# Tuning a nanobody against a winged helix-turn-helix regulator

The target is a winged helix-turn-helix transcriptional regulator from Candidatus Thermoplasmatota.

Target sequence: MRISARSKVGRILKAIQDNYPISVSELSKLLGMGERELKSILNELEKRGIIGLDVLPDKAYPRILVPLSFYEASEEQRRFVKRRKRKKVRELPGYL

Starting nanobody, numbered sequentially along the chain: QVQLQESGGGLVQPGGSLTLSCAASGYIDSIYYMGWFRQAPGKENEGVAAIFVKNNKATYADSVKGRFTISRDNAKDTVYLRMNSLKPEDTAIYYCASIMSYYGGGRRELYWGQGTQVTVSS

Backbone model:
Amino acid sequence: MRISARSKVGRILKAIQDNYPISVSELSKLLGMGERELKSILNELEKRGIIGLDVLPDKAYPRILVPLSFYEASEEQRRFVKRRKRKKVRELPGYL
Amino acid sequence: QVQLQESGGGLVQPGGSLTLSCAASGYIDSIYYMGWFRQAPGKENEGVAAIFVKNNKATYADSVKGRFTISRDNAKDTVYLRMNSLKPEDTAIYYCASIMSYYGGGRRELYWGQGTQVTVSS
């Protein structure tokens, strides 16, 4: 998956990749983003098979499920240049 | 094939102690975390404790904090759950679980052991 490092989703995914293991609450503090908004975005990413959410005894921890490649150009420039990627499989939560 | 094998379950009196172990074996490339989940009769499965391999960060359910300790042997793919001050409500089947990579960077998947019974007699 290629994504702009300047996009909201790109910043979230970069932060997960660089700081794993990081909880949703810690990620919210790191990004300066409200937990409700962050959870909404993470849930959509989970539905797309981009991340998994591990519900551990204390908190939920996102992990990256797909290869990521970040670029600095805006989403608009990237869309007009090209790219397309598929998403992947969503495993059942943890077994949860 | 990757396998998780629990051991150390048994019968113990209230206030007693028990140590569970879980060994991962097979063609393991990497382990993200290892942990313990439990299921009591008529109840849902719940997380007990987990430890992240990258930084040895341990997490605990509120119901076991201060009584249970998870640790990992850095030289082995083995985790231990030391359970102190056991209560009747700790009676359950304890399952080892892990997110592991097979074949060097393939999919990360959740693996479960077969479970070990812990009974705290009244």
């Amino acid at each position: 998956m290629r994504i702009s490092a300047r996009s909201k989703v790109g910043r979230i995914l970069k932060a997960i990749q660089d700081n794993y293991p990081i909880s949703v609450s810690e990620l919210s503090k790191l990004l300066g983003m409200g937990e409700r908004e962050l959870k909404s975005i993470l849930n959509e990413l989970e539905k797309r098979g981009i991340i998994g959410l591990d519900v551990l005894p204390d908190k939920a921890y996102p992990r990256i499920l797909v290869p990521l490649s970040f670029y600095e150009a805006s989403e608009e420039q990237r869309r007009f240049v090209k790219r397309r990627k598929r998403k992947k499989v969503r495993e059942l939560p943890g077994y949860l | 094939q990757v396998q998780l094998q629990e051991s150390g379950g048994g019968l113990v009196q209230p206030g007693g102690s028990l140590t569970l172990s879980c060994a991962a074996s097979g063609y393991i490339d990497s382990i993200y975390y290892m942990g313990w989940f439990r299921q009591a009769p008529g109840k849902e499965n719940e997380g007990v404790a987990a430890i992240f391999v990258k930084n040895n960060k341990a997490t605990y359910a509120d119901s076991v904090k201060g009584r249970f300790t998870i640790s990992r042997d850095n030289a082995k793919d083995t985790v231990y759950l030391r359970m102190n001050s056991l209560k009747p409500e700790d009676t359950a089947i304890y399952y080892c679980a892990s997110i592991m990579s097979y074949y060097g960077g393939g999919r990360r998947e959740l693996y479960w052991g077969q479970g070990t019974q812990v009974t705290v007699s009244s």

All structures and binding effects here are computed predictions, and none has been measured.

## The nanobody's CDR2 edge and CDR3 loop

Step 1 gives the nanobody arginine in place of Thr59 and phenylalanine in place of Leu110. Computed binding goes down against the starting design, which remains the reference. Thr59 in CDR2 rests against target Asp58 and Tyr61, while Leu110 in CDR3 has no lasting contact. Arginine might seem a good partner for an aspartate, but the model cannot place this variant reliably, so the cause stays open.

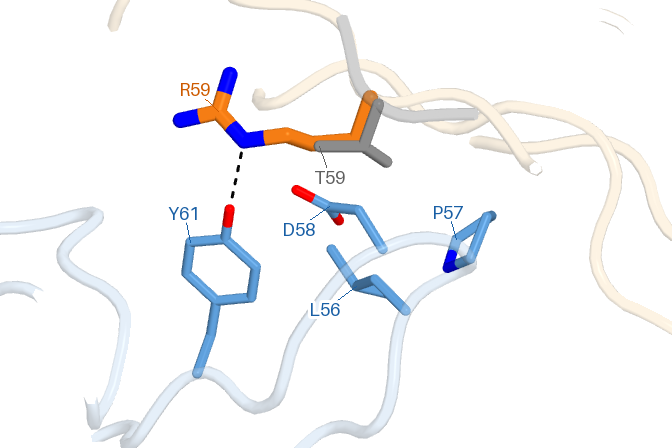
Arginine in place of Thr59 near target Asp58 and Tyr61, with the old side chain gray, the new one orange and target residues blue. Throughout, dashed lines are the polar contacts of just the one model drawn; the description keeps to bonds found in a majority of the models.

Step 2 tries leucine in place of Ile99 and isoleucine in place of Leu110, both in CDR3. Predicted affinity is about level, so the reference stays. Leu99 lies against target Arg63 as isoleucine does, and position 110 still has no steady partner. Both swaps preserve size and hydrophobicity, which may be why they are tolerated, although the nanobody shifts and its Tyr32 leaves target Tyr20 and Arg63.

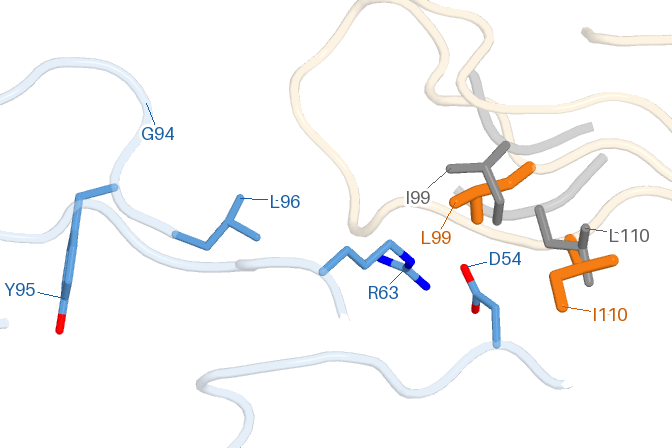
Leucine in place of Ile99 and isoleucine in place of Leu110, with target Asp54, Arg63 and Tyr95.

Step 3 puts serine in place of Gly105 and serine in place of Arg108, also in CDR3. The result is a far better predicted binder and becomes the reference. Arg108 only grazes target Arg63, whereas Ser108 hydrogen bonds to it. Trading a positive charge beside another arginine for a small hydrogen-bond acceptor plausibly explains the gain. Position 105 makes no steady contact either way, though an effect on loop shape cannot be excluded.

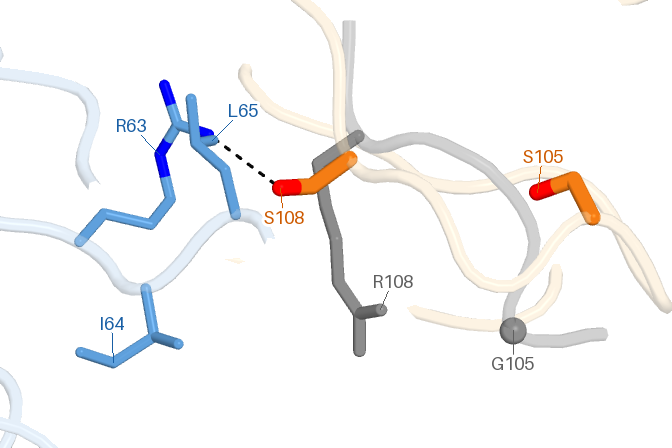
Serine in place of both Arg108 and Gly105, with target Arg63, Ile64 and Leu65.

Step 4 combines glycine in place of Ser30 in CDR1 with alanine in place of Ile99 and glycine in place of Tyr103 in CDR3. It comes out far behind in the prediction. Ala99 loses the contact with target Arg63, while positions 30 and 103 have none to lose. The nanobody's Lys57 also trades its hydrogen bond to target Tyr61 for one to the backbone of target Pro21. No single mutation can be blamed.

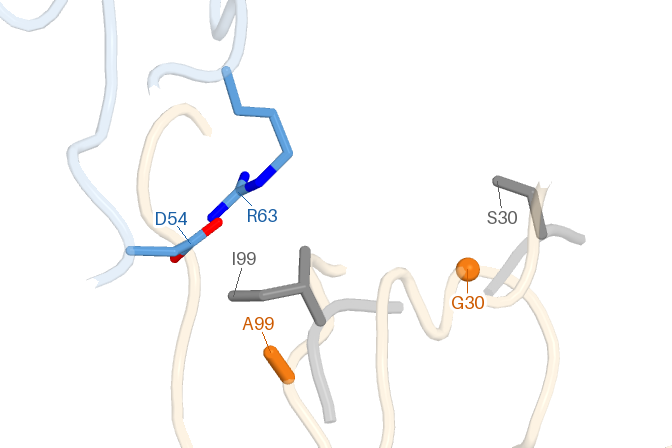
Alanine in place of Ile99 and glycine in place of Ser30, with target Asp54 and Arg63.

## The aromatic residues of CDR1 and CDR2

Step 5 introduces serine in place of Tyr32, glutamate in place of Tyr33 and lysine in place of Asn55. Predicted affinity falls sharply. In the reference's CDR1, Tyr32 lies against target Tyr20 and Arg63, and Tyr33 covers target Asp54 and Leu56. Ser32 now hydrogen bonds to target Arg63 and Glu33 forms a salt bridge with it, but Glu33 also leaves target Leu56 and sits beside the like charge of target Asp54. In CDR2, Lys55 still meets target Pro21, while Lys57 loses its salt bridge to target Glu26. The new polar bonds apparently cannot repay these costs.

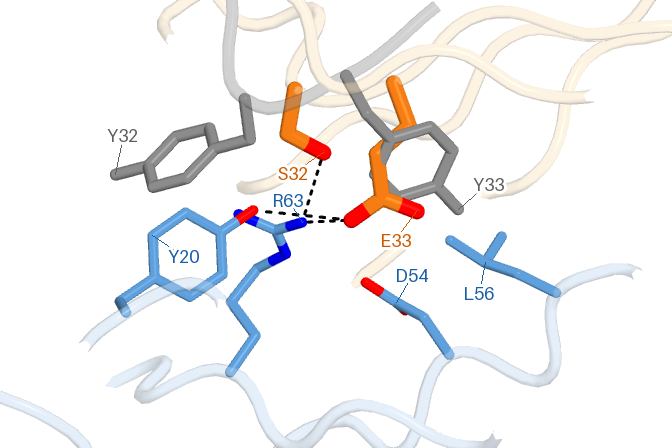
Glutamate in place of Tyr33 and serine in place of Tyr32, with target Tyr20, Asp54, Leu56 and Arg63.

Step 6 has tryptophan in place of Tyr33, glycine in place of Ala50 and tyrosine in place of Phe52. By the model, it is much less likely to bind. Trp33 keeps target Leu56 but loses target Asp54, and Gly50 gives up most of alanine's contact with target Leu56 and Pro57. Tyr52 hydrogen bonds to target Asp58 and Tyr61, yet leaves target Tyr20 and Leu56 as the nanobody moves. This suggests that the original nonpolar fit is worth more than the added bonds.

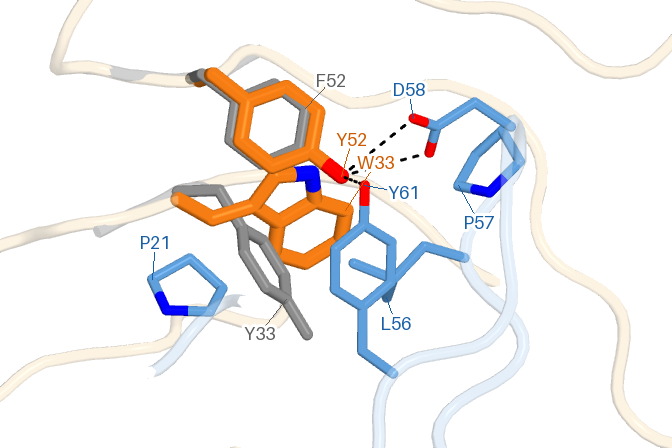
Tyrosine in place of Phe52 and tryptophan in place of Tyr33 near target Leu56, Asp58 and Tyr61, with the old binder laid onto the new pose.

In step 7, with aspartate in place of Tyr33 and valine in place of Ile99, computed binding drops a long way. Val99 still touches target Arg63. Asp33, however, loses the ring's packing and brings a negative charge close to target Asp54, and the nanobody's Tyr32 leaves target Tyr20. As in step 5, an acid facing an acid is a likely contributor.

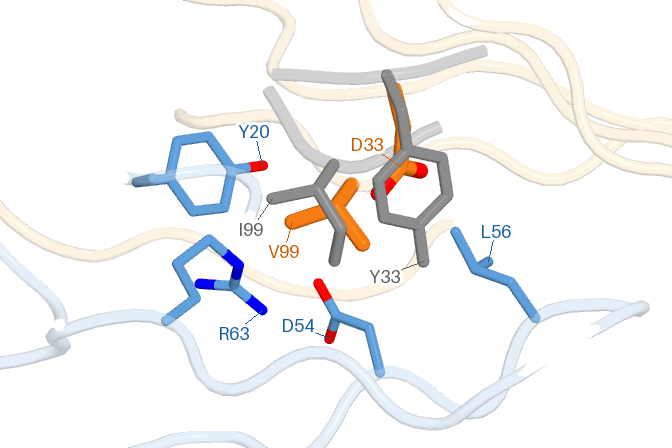
Aspartate in place of Tyr33 and valine in place of Ile99, with target Asp54, Leu56 and Arg63.

## Along CDR2 and CDR3

Step 8 tests leucine in place of Asn55 and tryptophan in place of Ser108. This is a much poorer predicted binder. In the reference, Asn55 sits against target Pro21 and Ser108 hydrogen bonds to target Arg63. Tryptophan lacks serine's hydroxyl and may be too bulky here, but the variant has no dependable modelled pose to check that against.

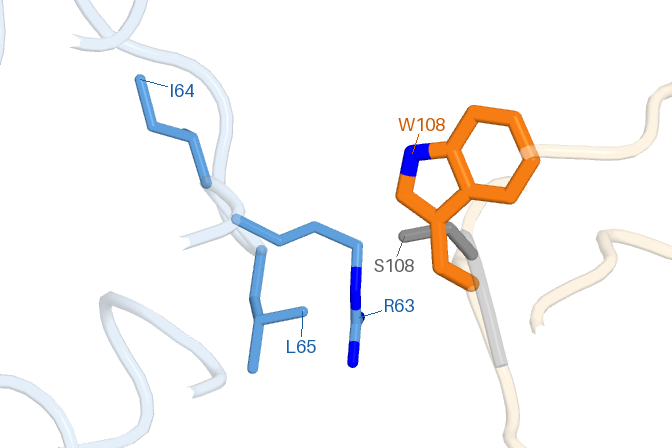
Tryptophan in place of Ser108, with target Arg63, Ile64 and Leu65.

Step 9 brings threonine in place of Ala58, serine in place of Tyr102 and lysine in place of Leu110. Predicted affinity rises, and all three carry forward into the new reference. None of these positions touches the target steadily, before or after. The nanobody's Lys57 gains packing against target Tyr61, but otherwise the contacts do not explain the improvement.

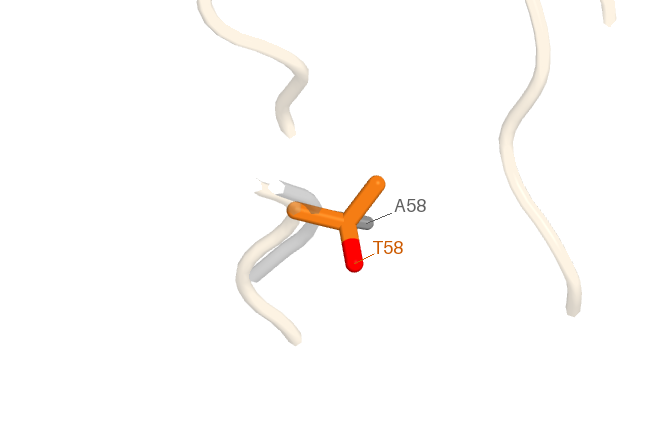
Threonine in place of Ala58, with no target residue close enough to draw.

## Around target Tyr20 and Arg63

Step 10 uses tryptophan in place of Tyr32 and tyrosine in place of Arg107. Computed binding goes down steeply. Trp32 keeps the same partners, target Tyr20 and Arg63, while Tyr107 in CDR3 loses arginine's contact with target Leu65. The packing of nanobody Lys57 against target Tyr61 also disappears. Either these losses or an awkward fit of the larger ring could be responsible.

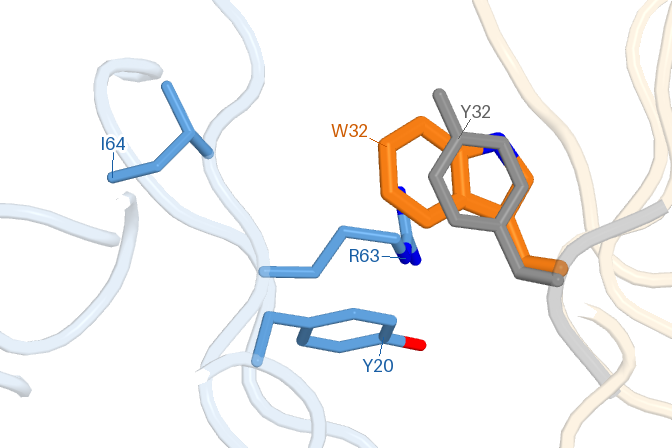
Tryptophan in place of Tyr32, with target Tyr20, Arg63 and Ile64.

Step 11 places leucine in place of Phe52 and histidine in place of Lys54, both in CDR2. The pair comes out far behind in the prediction. Phe52 spans target Tyr20, Pro21, Leu56 and Tyr61, and leucine no longer reaches the first of these. His54 touches target Pro21 but lacks lysine's hydrogen bond to the backbone of target Tyr20. Both mutations thus withdraw from the same tyrosine, a plausible source of the loss.

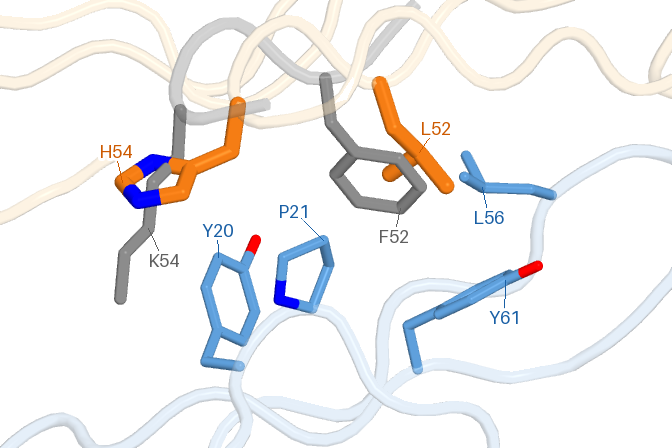
Leucine in place of Phe52 and histidine in place of Lys54, with target Tyr20, Pro21, Leu56 and Tyr61.

Step 12 takes alanine in place of Ile99 and glycine in place of Tyr103. This variant is more likely to bind, by the model, and becomes the reference. Ala99 keeps contact with target Arg63, and the nanobody's Ser108 now settles against target Leu65 with a backbone-to-backbone hydrogen bond. Smaller side chains may let CDR3 seat more closely, outweighing nanobody Lys57's lost salt bridge to target Glu26 and lost packing against target Tyr61.

Both mutations also appear in step 4, alongside Gly30 and without the changes from step 9. Their effect therefore seems to depend on the surrounding sequence, or Gly30 may itself be costly.

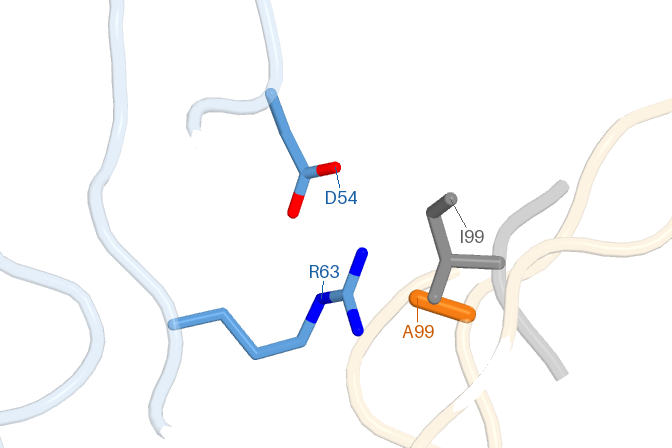
Alanine in place of Ile99, with target Asp54 and Arg63.

Step 13 tries arginine in place of Lys54 and threonine in place of Ser108. Predicted affinity falls heavily. Lys54 by now only brushes target Asp18 and Tyr20, whereas arginine hydrogen bonds to that tyrosine's backbone and meets target Pro21. Thr108 keeps the backbone bond with target Leu65 and gains a bond to the backbone of target Ile64, but loses the hydrogen bond to target Arg63 and the packing against target Leu65. Those losses may dominate, though neither mutation is tested alone.

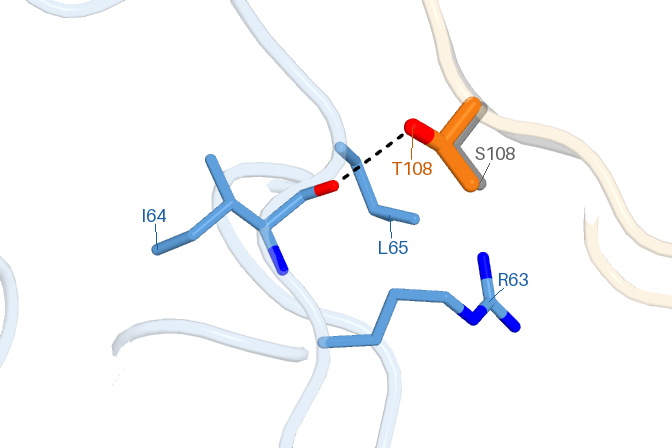
Threonine in place of Ser108, with target Arg63, Ile64 and Leu65.

## The CDR1 tyrosines and their surroundings

Step 14 has leucine in place of Tyr32, glutamine in place of Tyr33 and asparagine in place of Phe52. It is a far poorer predicted binder. The reference's rings together cover target Tyr20, Pro21, Asp54, Leu56, Tyr61 and Arg63. Without them the model finds no convincing placement, perhaps because too much flat packing surface is gone.

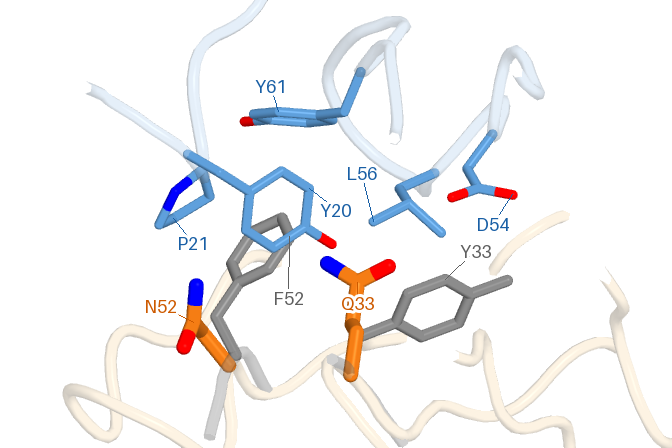
Asparagine in place of Phe52 and glutamine in place of Tyr33, laid onto the earlier pose near target Tyr20, Leu56 and Tyr61.

Step 15 puts phenylalanine in place of Tyr32 and isoleucine in place of Arg107. Computed binding hardly moves, and the reference is kept. Phe32 preserves the contacts with target Tyr20 and Arg63, suggesting that the tyrosine hydroxyl is dispensable. Position 107 only skims the surface around target Leu65 with either side chain.

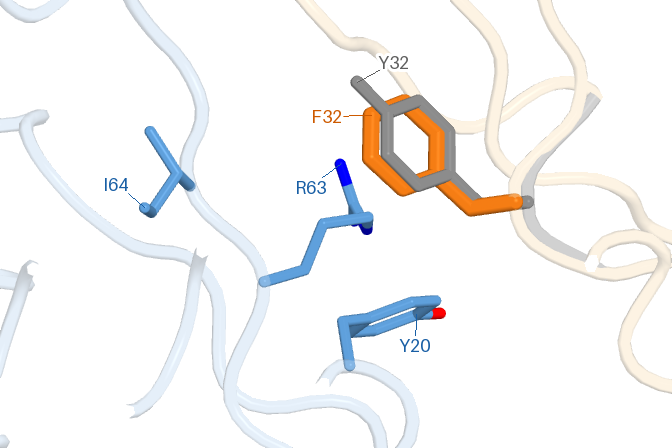
Phenylalanine in place of Tyr32, with target Tyr20, Arg63 and Ile64.

Step 16 pairs leucine in place of Tyr33 with tyrosine in place of Lys54. The model finds it much less likely to bind. Leu33 still meets target Asp54 and Leu56, and Tyr54 leans on target Tyr20, but the nanobody shifts. Its Tyr32 leaves target Tyr20 to hydrogen bond with target Asp54 and Arg63, its Lys57 loses the bond to target Tyr61, and its Ala99 parts from target Arg63. Reasonable local contacts seem to come at the expense of the wider fit.

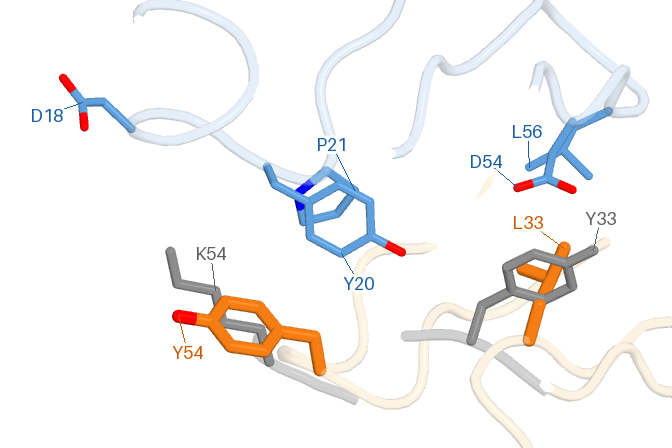
Leucine in place of Tyr33 and tyrosine in place of Lys54, with target Tyr20, Asp54 and Leu56.

## The whole interface

The best design overall comes from step 12 and carries the mutations of steps 3, 9 and 12. It is a far better predicted binder than the start, with a confidently modelled interface.

Its sequence: QVQLQESGGGLVQPGGSLTLSCAASGYIDSIYYMGWFRQAPGKENEGVAAIFVKNNKTTYADSVKGRFTISRDNAKDTVYLRMNSLKPEDTAIYYCASAMSSGGSGRSEKYWGQGTQVTVSS

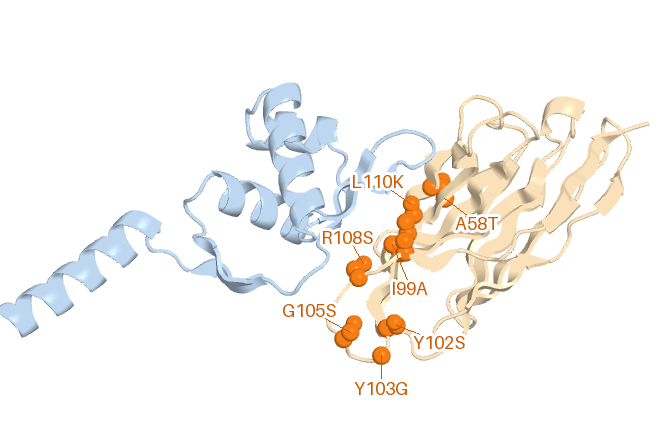
The final complex, with the target pale blue, the nanobody pale orange and side chains that differ from the start as orange spheres.

The predictions favor an aromatic core on the binder: tyrosine or phenylalanine at 32 against target Tyr20 and Arg63, Tyr33 over target Asp54 and Leu56, and Phe52 among target Tyr20, Pro21, Leu56 and Tyr61. Around it, the binder keeps Ala50 on target Leu56, Asn55 on target Pro21, and hydrogen bonds from Lys57 to target Tyr61 and from Thr59 to target Asp58.

In CDR3, they favor a small serine at 108, bonding to target Arg63 and the backbone of target Leu65, and an aliphatic residue at 99, where alanine can suffice.

Because mutations come in groups, the warnings are inferences. The predictions favor avoiding an acid at binder position 33, arginine or other larger residues at 108, replacement of Lys54, and swaps that give up aromatic packing for extra hydrogen bonds.